Researcher: The surface this nanobody covers on ribosome-binding factor A from Psittacicella is mostly helical, with some loop, and mixes hydrophobic and charged side chains.

The target sequence is: MQKNFKRSDRVASEIQKQLSIILQREINANEYGLISVNKIEISPDLMYVKAFVSFLDLGNSNLLSTEEKLKHLSKQTPYIRSLLSKSVKLRVVPEIRFIHDDSADKLDHMNRLIKSINKTA

The starting nanobody is: EVQLVESGGGLVQPGGSLRLSCAASGFYDEDYSMSWVRQAPGKGLEWVATISGDGGVTDYVDSVKGRFTISRDNAKKSLYLQMNSLRAEDTAVYYCAKGAFPPRSGGSRGQGTLVTVSS

Co-folded model of the target and the binder:
Amino acid sequence: MQKNFKRSDRVASEIQKQLSIILQREINANEYGLISVNKIEISPDLMYVKAFVSFLDLGNSNLLSTEEKLKHLSKQTPYIRSLLSKSVKLRVVPEIRFIHDDSADKLDHMNRLIKSINKTA
Amino acid sequence: EVQLVESGGGLVQPGGSLRLSCAASGFYDEDYSMSWVRQAPGKGLEWVATISGDGGVTDYVDSVKGRFTISRDNAKKSLYLQMNSLRAEDTAVYYCAKGAFPPRSGGSRGQGTLVTVSS
């Protein structure tokens, strides 16, 4: 039985790796917090990518709202795509859309509620 | 950390040109993108242009596309902004900054260089 190993799964994995490196390099964590690329969804024709991202605020990094951070990231998508094209070996680099993944925000919100009841160090 | 010093600003008439320079000292990482940001009187910081570490990728805010050119010389630890066809709305203090995203704090930035476009 031949395994269903899709080229799209390999491409998605490589894009997730390289995009994570790029965003870590290019984003100031003091202003944006820690950015995580949680999931990549890629179209069957490899032409379109949804990159699900989250921002973990650390200390004063929350002066920008999540909406503002996502807006800034989205404005820089063509530039980030161009960096990605130099990092991945694809003839055509997919279009990228950044989507906010609120599952990490929900966990962070719950943790802040817990800490607001308890004293923190 | 990197220290950044901007220069090359001045008073210029509409349609004129200026070339801004940014000299880096201290820790300079050729792998990071560098950006120009500007702050018009009474306004917040606006991202203007970004260039990749090797200089091979650039991007610009729509209002300056075709008029401004960002470049860098890693051997001289320098970043440049050639500004042509200047308009009154380009009047601002210009800062260079590390990274691709417009920083609220400017990351590592100097005092800036003032560009005034006025008749």

Modeller: Every structure and change in binding here is a computed prediction, not a measurement. Numbering runs sequentially along each chain, without an antibody scheme. Each variant is compared with the parent, the best design so far.

Researcher: What does F101V in CDR3 do?

Modeller: It is favored by the calculation and becomes the parent. Binder Phe101 lies against target Glu26, Ile27, Tyr32, His72, Leu73, Gln76 and Ile80, whereas valine only grazes Gln76. Lost contacts don't explain a gain, though the ring may be too bulky for the site.

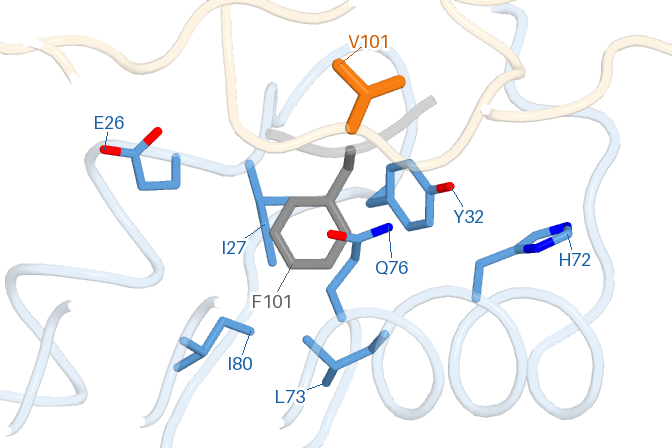
F101V is shown with the old side chain gray, the new one orange, and target residues including Ile27, Tyr32 and Gln76 blue. Throughout, dashed lines are the polar contacts of just the one model drawn; a bond that most other predictions lack is treated as absent in the text.

Researcher: And P102G, next door?

Modeller: That is expected to be a much weaker binder. The proline only brushes target Glu31 and Tyr32, yet with glycine no reliable pose emerges. Proline restricts the backbone, so it may hold CDR3 in shape.

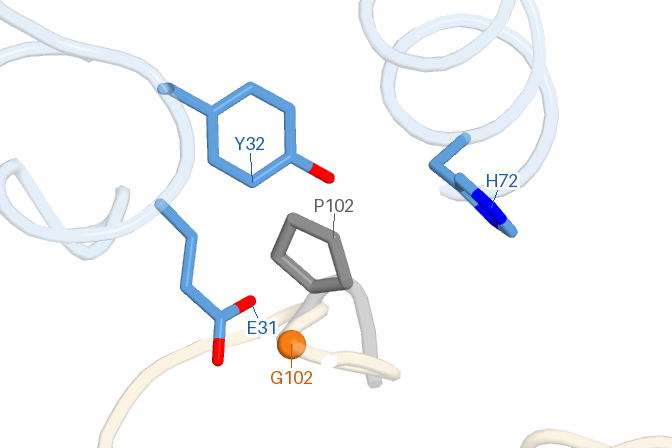
P102G is shown beside target Glu31, Tyr32 and His72.

Researcher: What about D31G+D59W?

Modeller: The calculation strongly disfavors the pair. In the parent, CDR1 Asp31 lightly touches target Arg25 and Glu26, and CDR2 Asp59 rests on target Tyr79. The variant cannot be placed with confidence, and the two effects cannot be separated here.

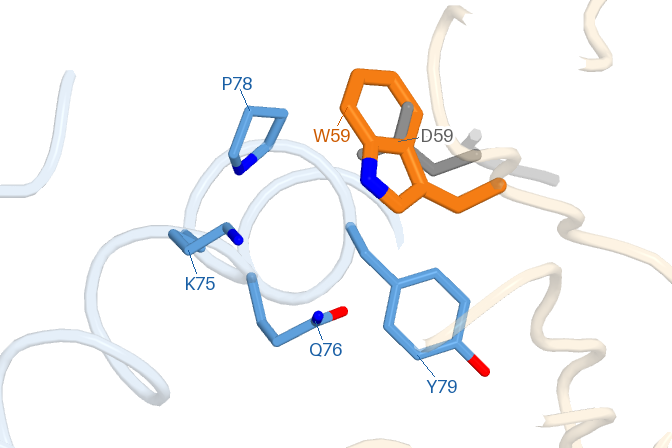
D59W is shown with target Lys75, Gln76, Pro78 and Tyr79.

Researcher: How does G56D+V101L fare?

Modeller: It is expected to be a stronger binder, and both substitutions carry forward. In CDR2, Gly56 hardly reaches target Lys86, while aspartate forms a salt bridge with it. Binder Leu101 settles against target Ile27, Tyr32, Leu73 and Gln76, a largely hydrophobic patch that valine scarcely meets. Binder Arg104 and Ser108 also gain bonds to target Glu31, though a few other contacts go. Either substitution could account for the gain.

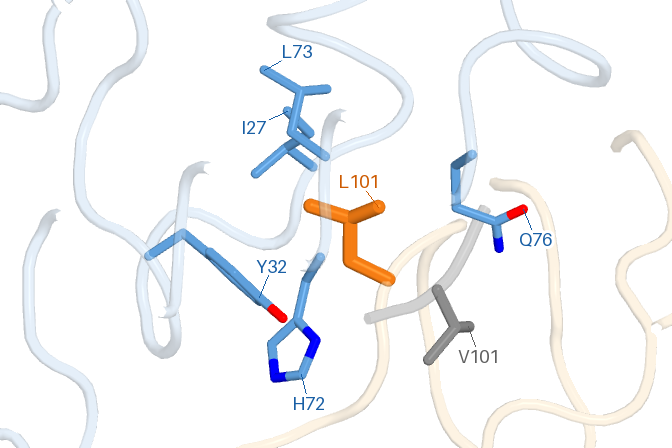
V101L is shown among target Ile27, Tyr32, His72, Leu73 and Gln76.

Researcher: What happens with P102F?

Modeller: It is heavily disfavored by the calculation. Like proline in this parent, phenylalanine contacts target His72 and makes a backbone hydrogen bond to target Tyr32. But target Glu31 loses its salt bridge to binder Arg104 and its backbone hydrogen bond with binder Ser108, which again suggests that proline organizes the loop.

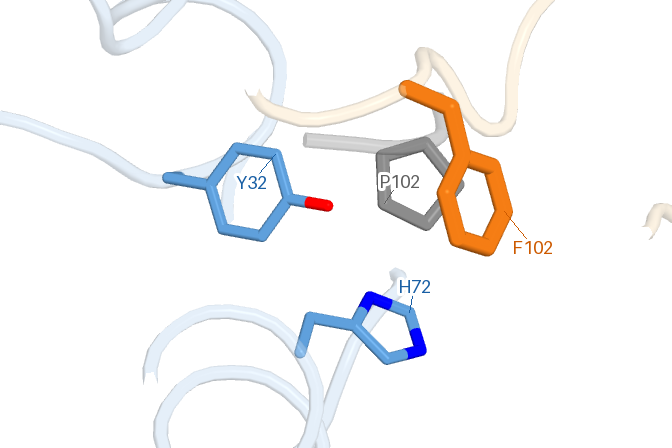
P102F is shown with target Tyr32 and His72.

Researcher: And R104Y, further along CDR3?

Modeller: A weaker binder is expected. Arginine holds target Glu31 through a salt bridge and a backbone hydrogen bond, and lies along target Leu63 and Leu64. Tyrosine trades these for a hydrogen bond to target Gln76, while binder Trp47 and Asp59 lose their packing. A long, positive side chain seems better suited to an acid with leucines nearby.

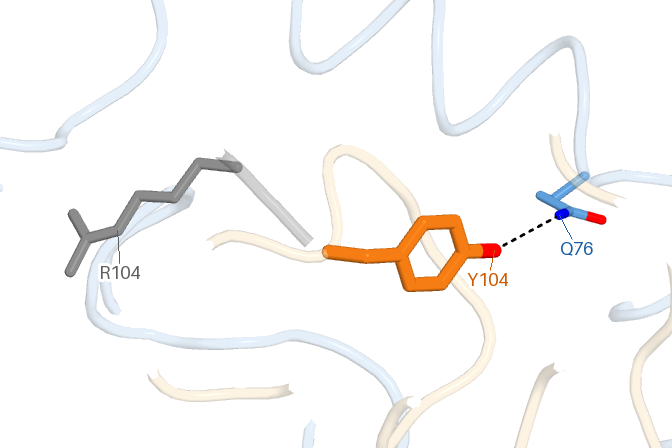
R104Y is shown near target Gln76, with the old binder laid onto the new pose.

Researcher: What does D59W do alone?

Modeller: Predicted binding is essentially unchanged, so the parent keeps aspartate. Tryptophan retains target Tyr79 and adds Pro78, but binder Val57 loses contact with target Lys86, perhaps offsetting that. This casts suspicion on D31G in the earlier pair, although the parent has since changed.

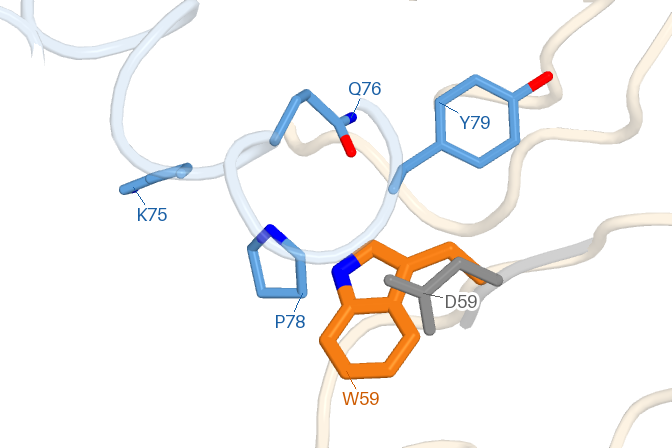
D59W is shown alongside target Lys75, Gln76, Pro78 and Tyr79.

Researcher: What about Y32M in the binder's CDR1?

Modeller: The calculation favors it, making it the new parent. Tyrosine packs only against target Arg25, while methionine also reaches Glu26 and Asn28. Binder Lys98 gains contact with that asparagine too. A slender, flexible chain probably follows this stretch of the target better than a rigid ring.

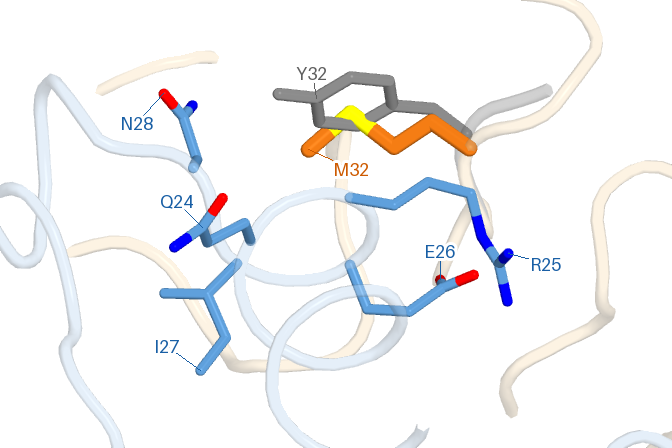
Y32M is shown along target Gln24 through Asn28.

Researcher: And S52I in CDR2?

Modeller: The variant is expected to bind far more weakly. Binder Ser52 has a backbone hydrogen bond with target Tyr79, and with isoleucine there is no trustworthy pose to inspect. A branched side chain may not fit where serine does.

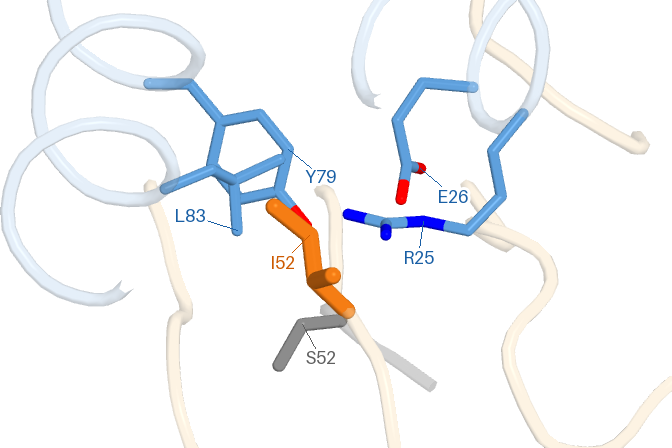
S52I is shown with target Arg25, Glu26, Tyr79 and Leu83, the variant laid onto the parent's pose.

Researcher: How does D31G+P103L compare?

Modeller: It is strongly disfavored by the calculation. Binder Gly31 keeps the backbone hydrogen bond that aspartate now makes to target Arg25. In CDR3, Pro103 rests on target Glu31, and leucine adds a backbone hydrogen bond there plus contacts with target Tyr32, Leu64 and His72. However, binder Met32 loses target Arg25 and Asn28, and binder Thr50 loses its hydrogen bond to target Gln76. Those losses may outweigh the gains, but neither substitution can be singled out.

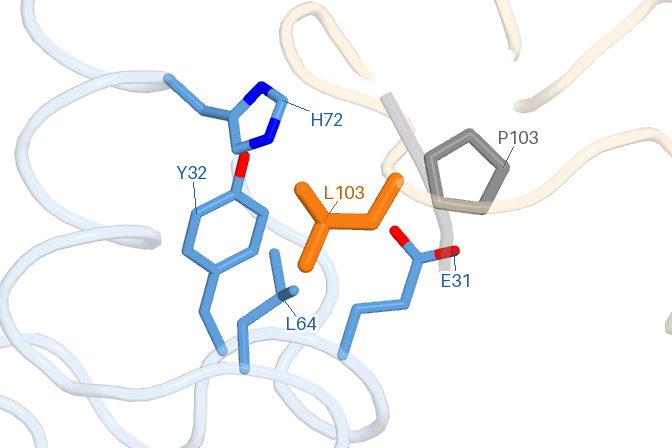
P103L is shown among target Glu31, Tyr32, Leu64 and His72.

Researcher: What does M32L give?

Modeller: A much weaker binder, by prediction. Leucine still meets target Arg25 and Glu26, but target Asn28 loses contact with both this position and binder Lys98. Hydrophobicity alone seems insufficient, and methionine's unbranched reach may be what counts.

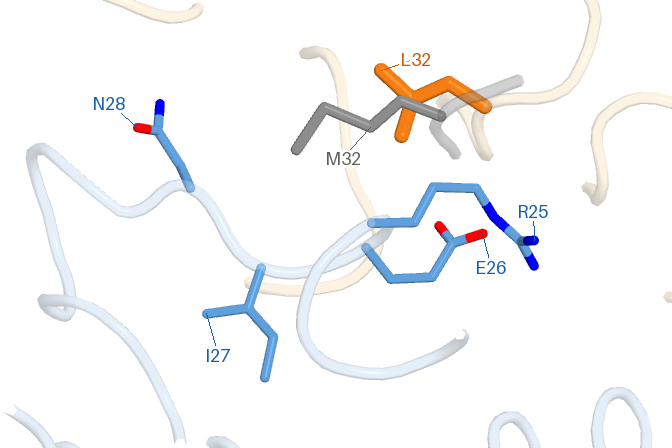
M32L is shown beside target Arg25, Glu26, Ile27 and Asn28.

Researcher: And M32Y+P103I?

Modeller: The calculation disfavors it by a wide margin. The restored tyrosine contacts only target Arg25. Isoleucine extends from target Glu31 to Tyr32 and Leu64, but binder Pro102 loses its backbone hydrogen bond to target Tyr32, and binder Thr50 and Lys98 lose contacts too. Undoing Y32M probably contributes, while the share due to P103I is unknown.

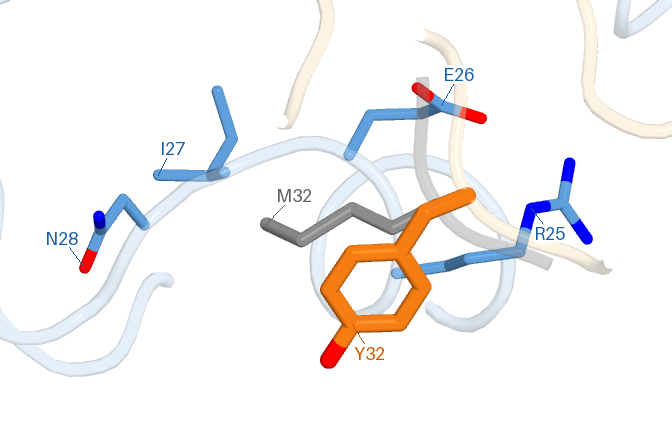
M32Y is shown with target Arg25 through Asn28.

Researcher: What about P102D?

Modeller: Far weaker binding is expected. Proline's contacts with target Tyr32 and His72 give way to a complex too uncertain to interpret. Since glycine, phenylalanine and aspartate all fare badly, the likeliest common cause is the loss of proline's backbone constraint.

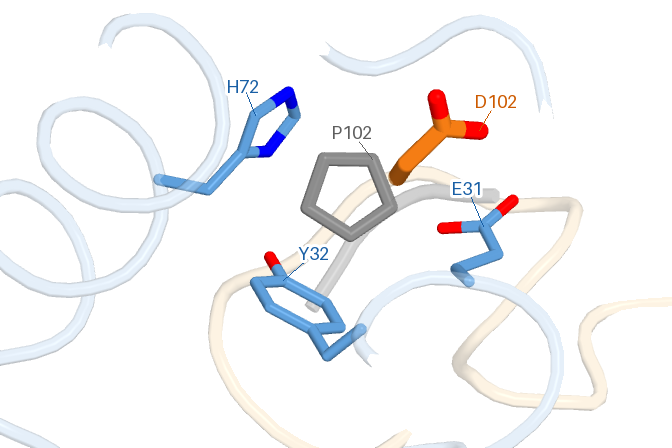
P102D is shown near target Glu31, Tyr32 and His72.

Researcher: How does I51F+S108A do?

Modeller: This pair is sharply disfavored by the calculation. CDR2 Ile51 only skims target Tyr79, while CDR3 Ser108 hydrogen-bonds to target Asn28 and has a backbone hydrogen bond with target Glu31. Alanine removes a hydroxyl, and phenylalanine could crowd the nanobody's own interior. Without a dependable pose or separate variants, the cause stays open.

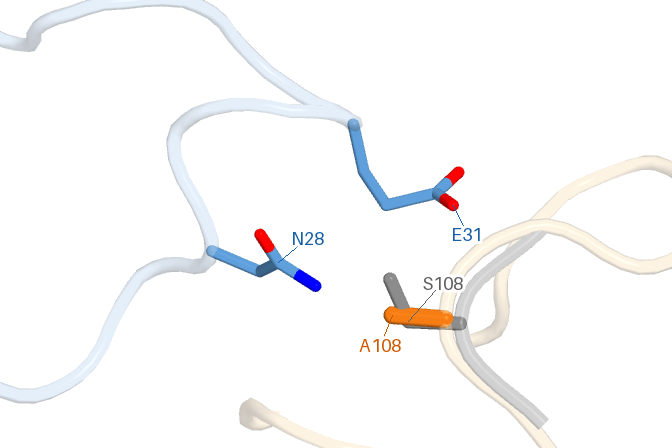
S108A is shown with target Asn28 and Glu31, the variant laid onto the parent's pose.

Researcher: And A100G in CDR3?

Modeller: It is expected to be a much weaker binder. Glycine preserves the backbone-to-backbone hydrogen bond with target Glu26, but loses alanine's packing against target Tyr79 and its backbone bond to target Gln76. Binder Met32, Ser33 and Thr50 each lose a contact as well. The methyl group plausibly both fills a small space and steadies the loop.

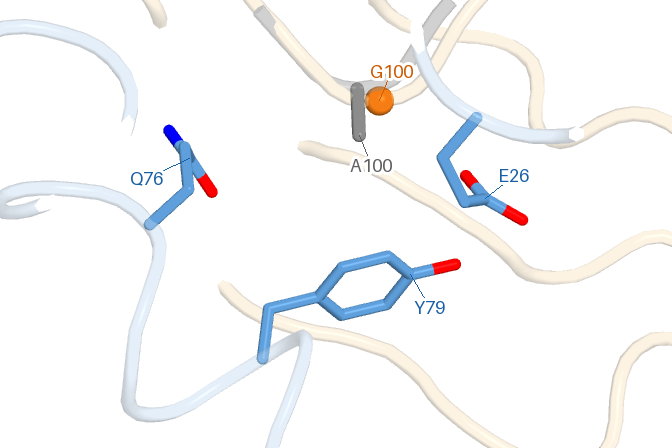
A100G is shown with target Glu26, Gln76 and Tyr79.

Researcher: What does L101F do?

Modeller: The calculation strongly disfavors it. Phenylalanine keeps leucine's partners and adds target Glu26 and Ile80. Yet binder Met32 loses target Arg25 and Asn28, and the hydrogen bond from binder Thr50 to target Gln76 goes. Together with F101V, this suggests that the ring fits only at a cost to its surroundings.

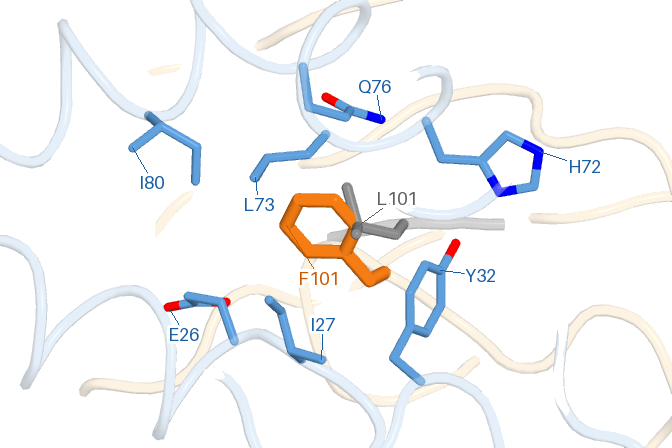
L101F is shown among target Glu26, Ile27, Tyr32, His72, Leu73, Gln76 and Ile80.

Researcher: Which design is best overall?

Modeller: The one carrying Y32M+G56D+F101L, which has a confidently modelled interface and is expected to be a far stronger binder than the start.

Its sequence is: EVQLVESGGGLVQPGGSLRLSCAASGFYDEDMSMSWVRQAPGKGLEWVATISGDGDVTDYVDSVKGRFTISRDNAKKSLYLQMNSLRAEDTAVYYCAKGALPPRSGGSRGQGTLVTVSS

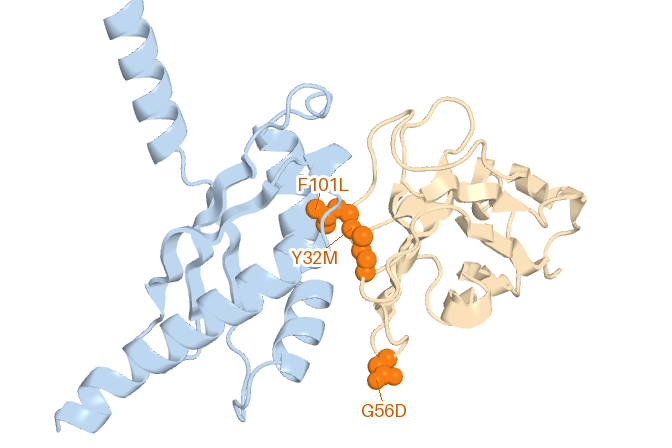
The final complex is shown with the target pale blue, the binder pale orange, and side chains that differ from the start as orange spheres.

Researcher: So what does this target want from a binder?

Modeller: The predictions favor a flexible, unbranched methionine at binder position 32, reaching target Arg25, Glu26 and Asn28. At binder position 101 they prefer an aliphatic side chain to phenylalanine, with leucine covering target Ile27, Tyr32, Leu73 and Gln76. Target Tyr79 is surrounded by the binder's small Ser33, Thr50, Ser52 and Ala100, while nearby binder position 59 tolerates tryptophan. Target Lys86 pairs with binder Asp54 and Asp56, though the benefit of Asp56 is never isolated. In CDR3, the calculation favors keeping Pro102, apparently for loop shape, and Arg104 against target Glu31, Leu63 and Leu64.

On the binder, the predictions argue against leucine or tyrosine at 32, isoleucine at 52 and glycine at 100. Substitutions at 31, 51, 103 and 108 are disfavored only as parts of pairs, so those warnings are less certain. Above all, extra contacts at one position often go unrewarded when contacts elsewhere on the interface are lost.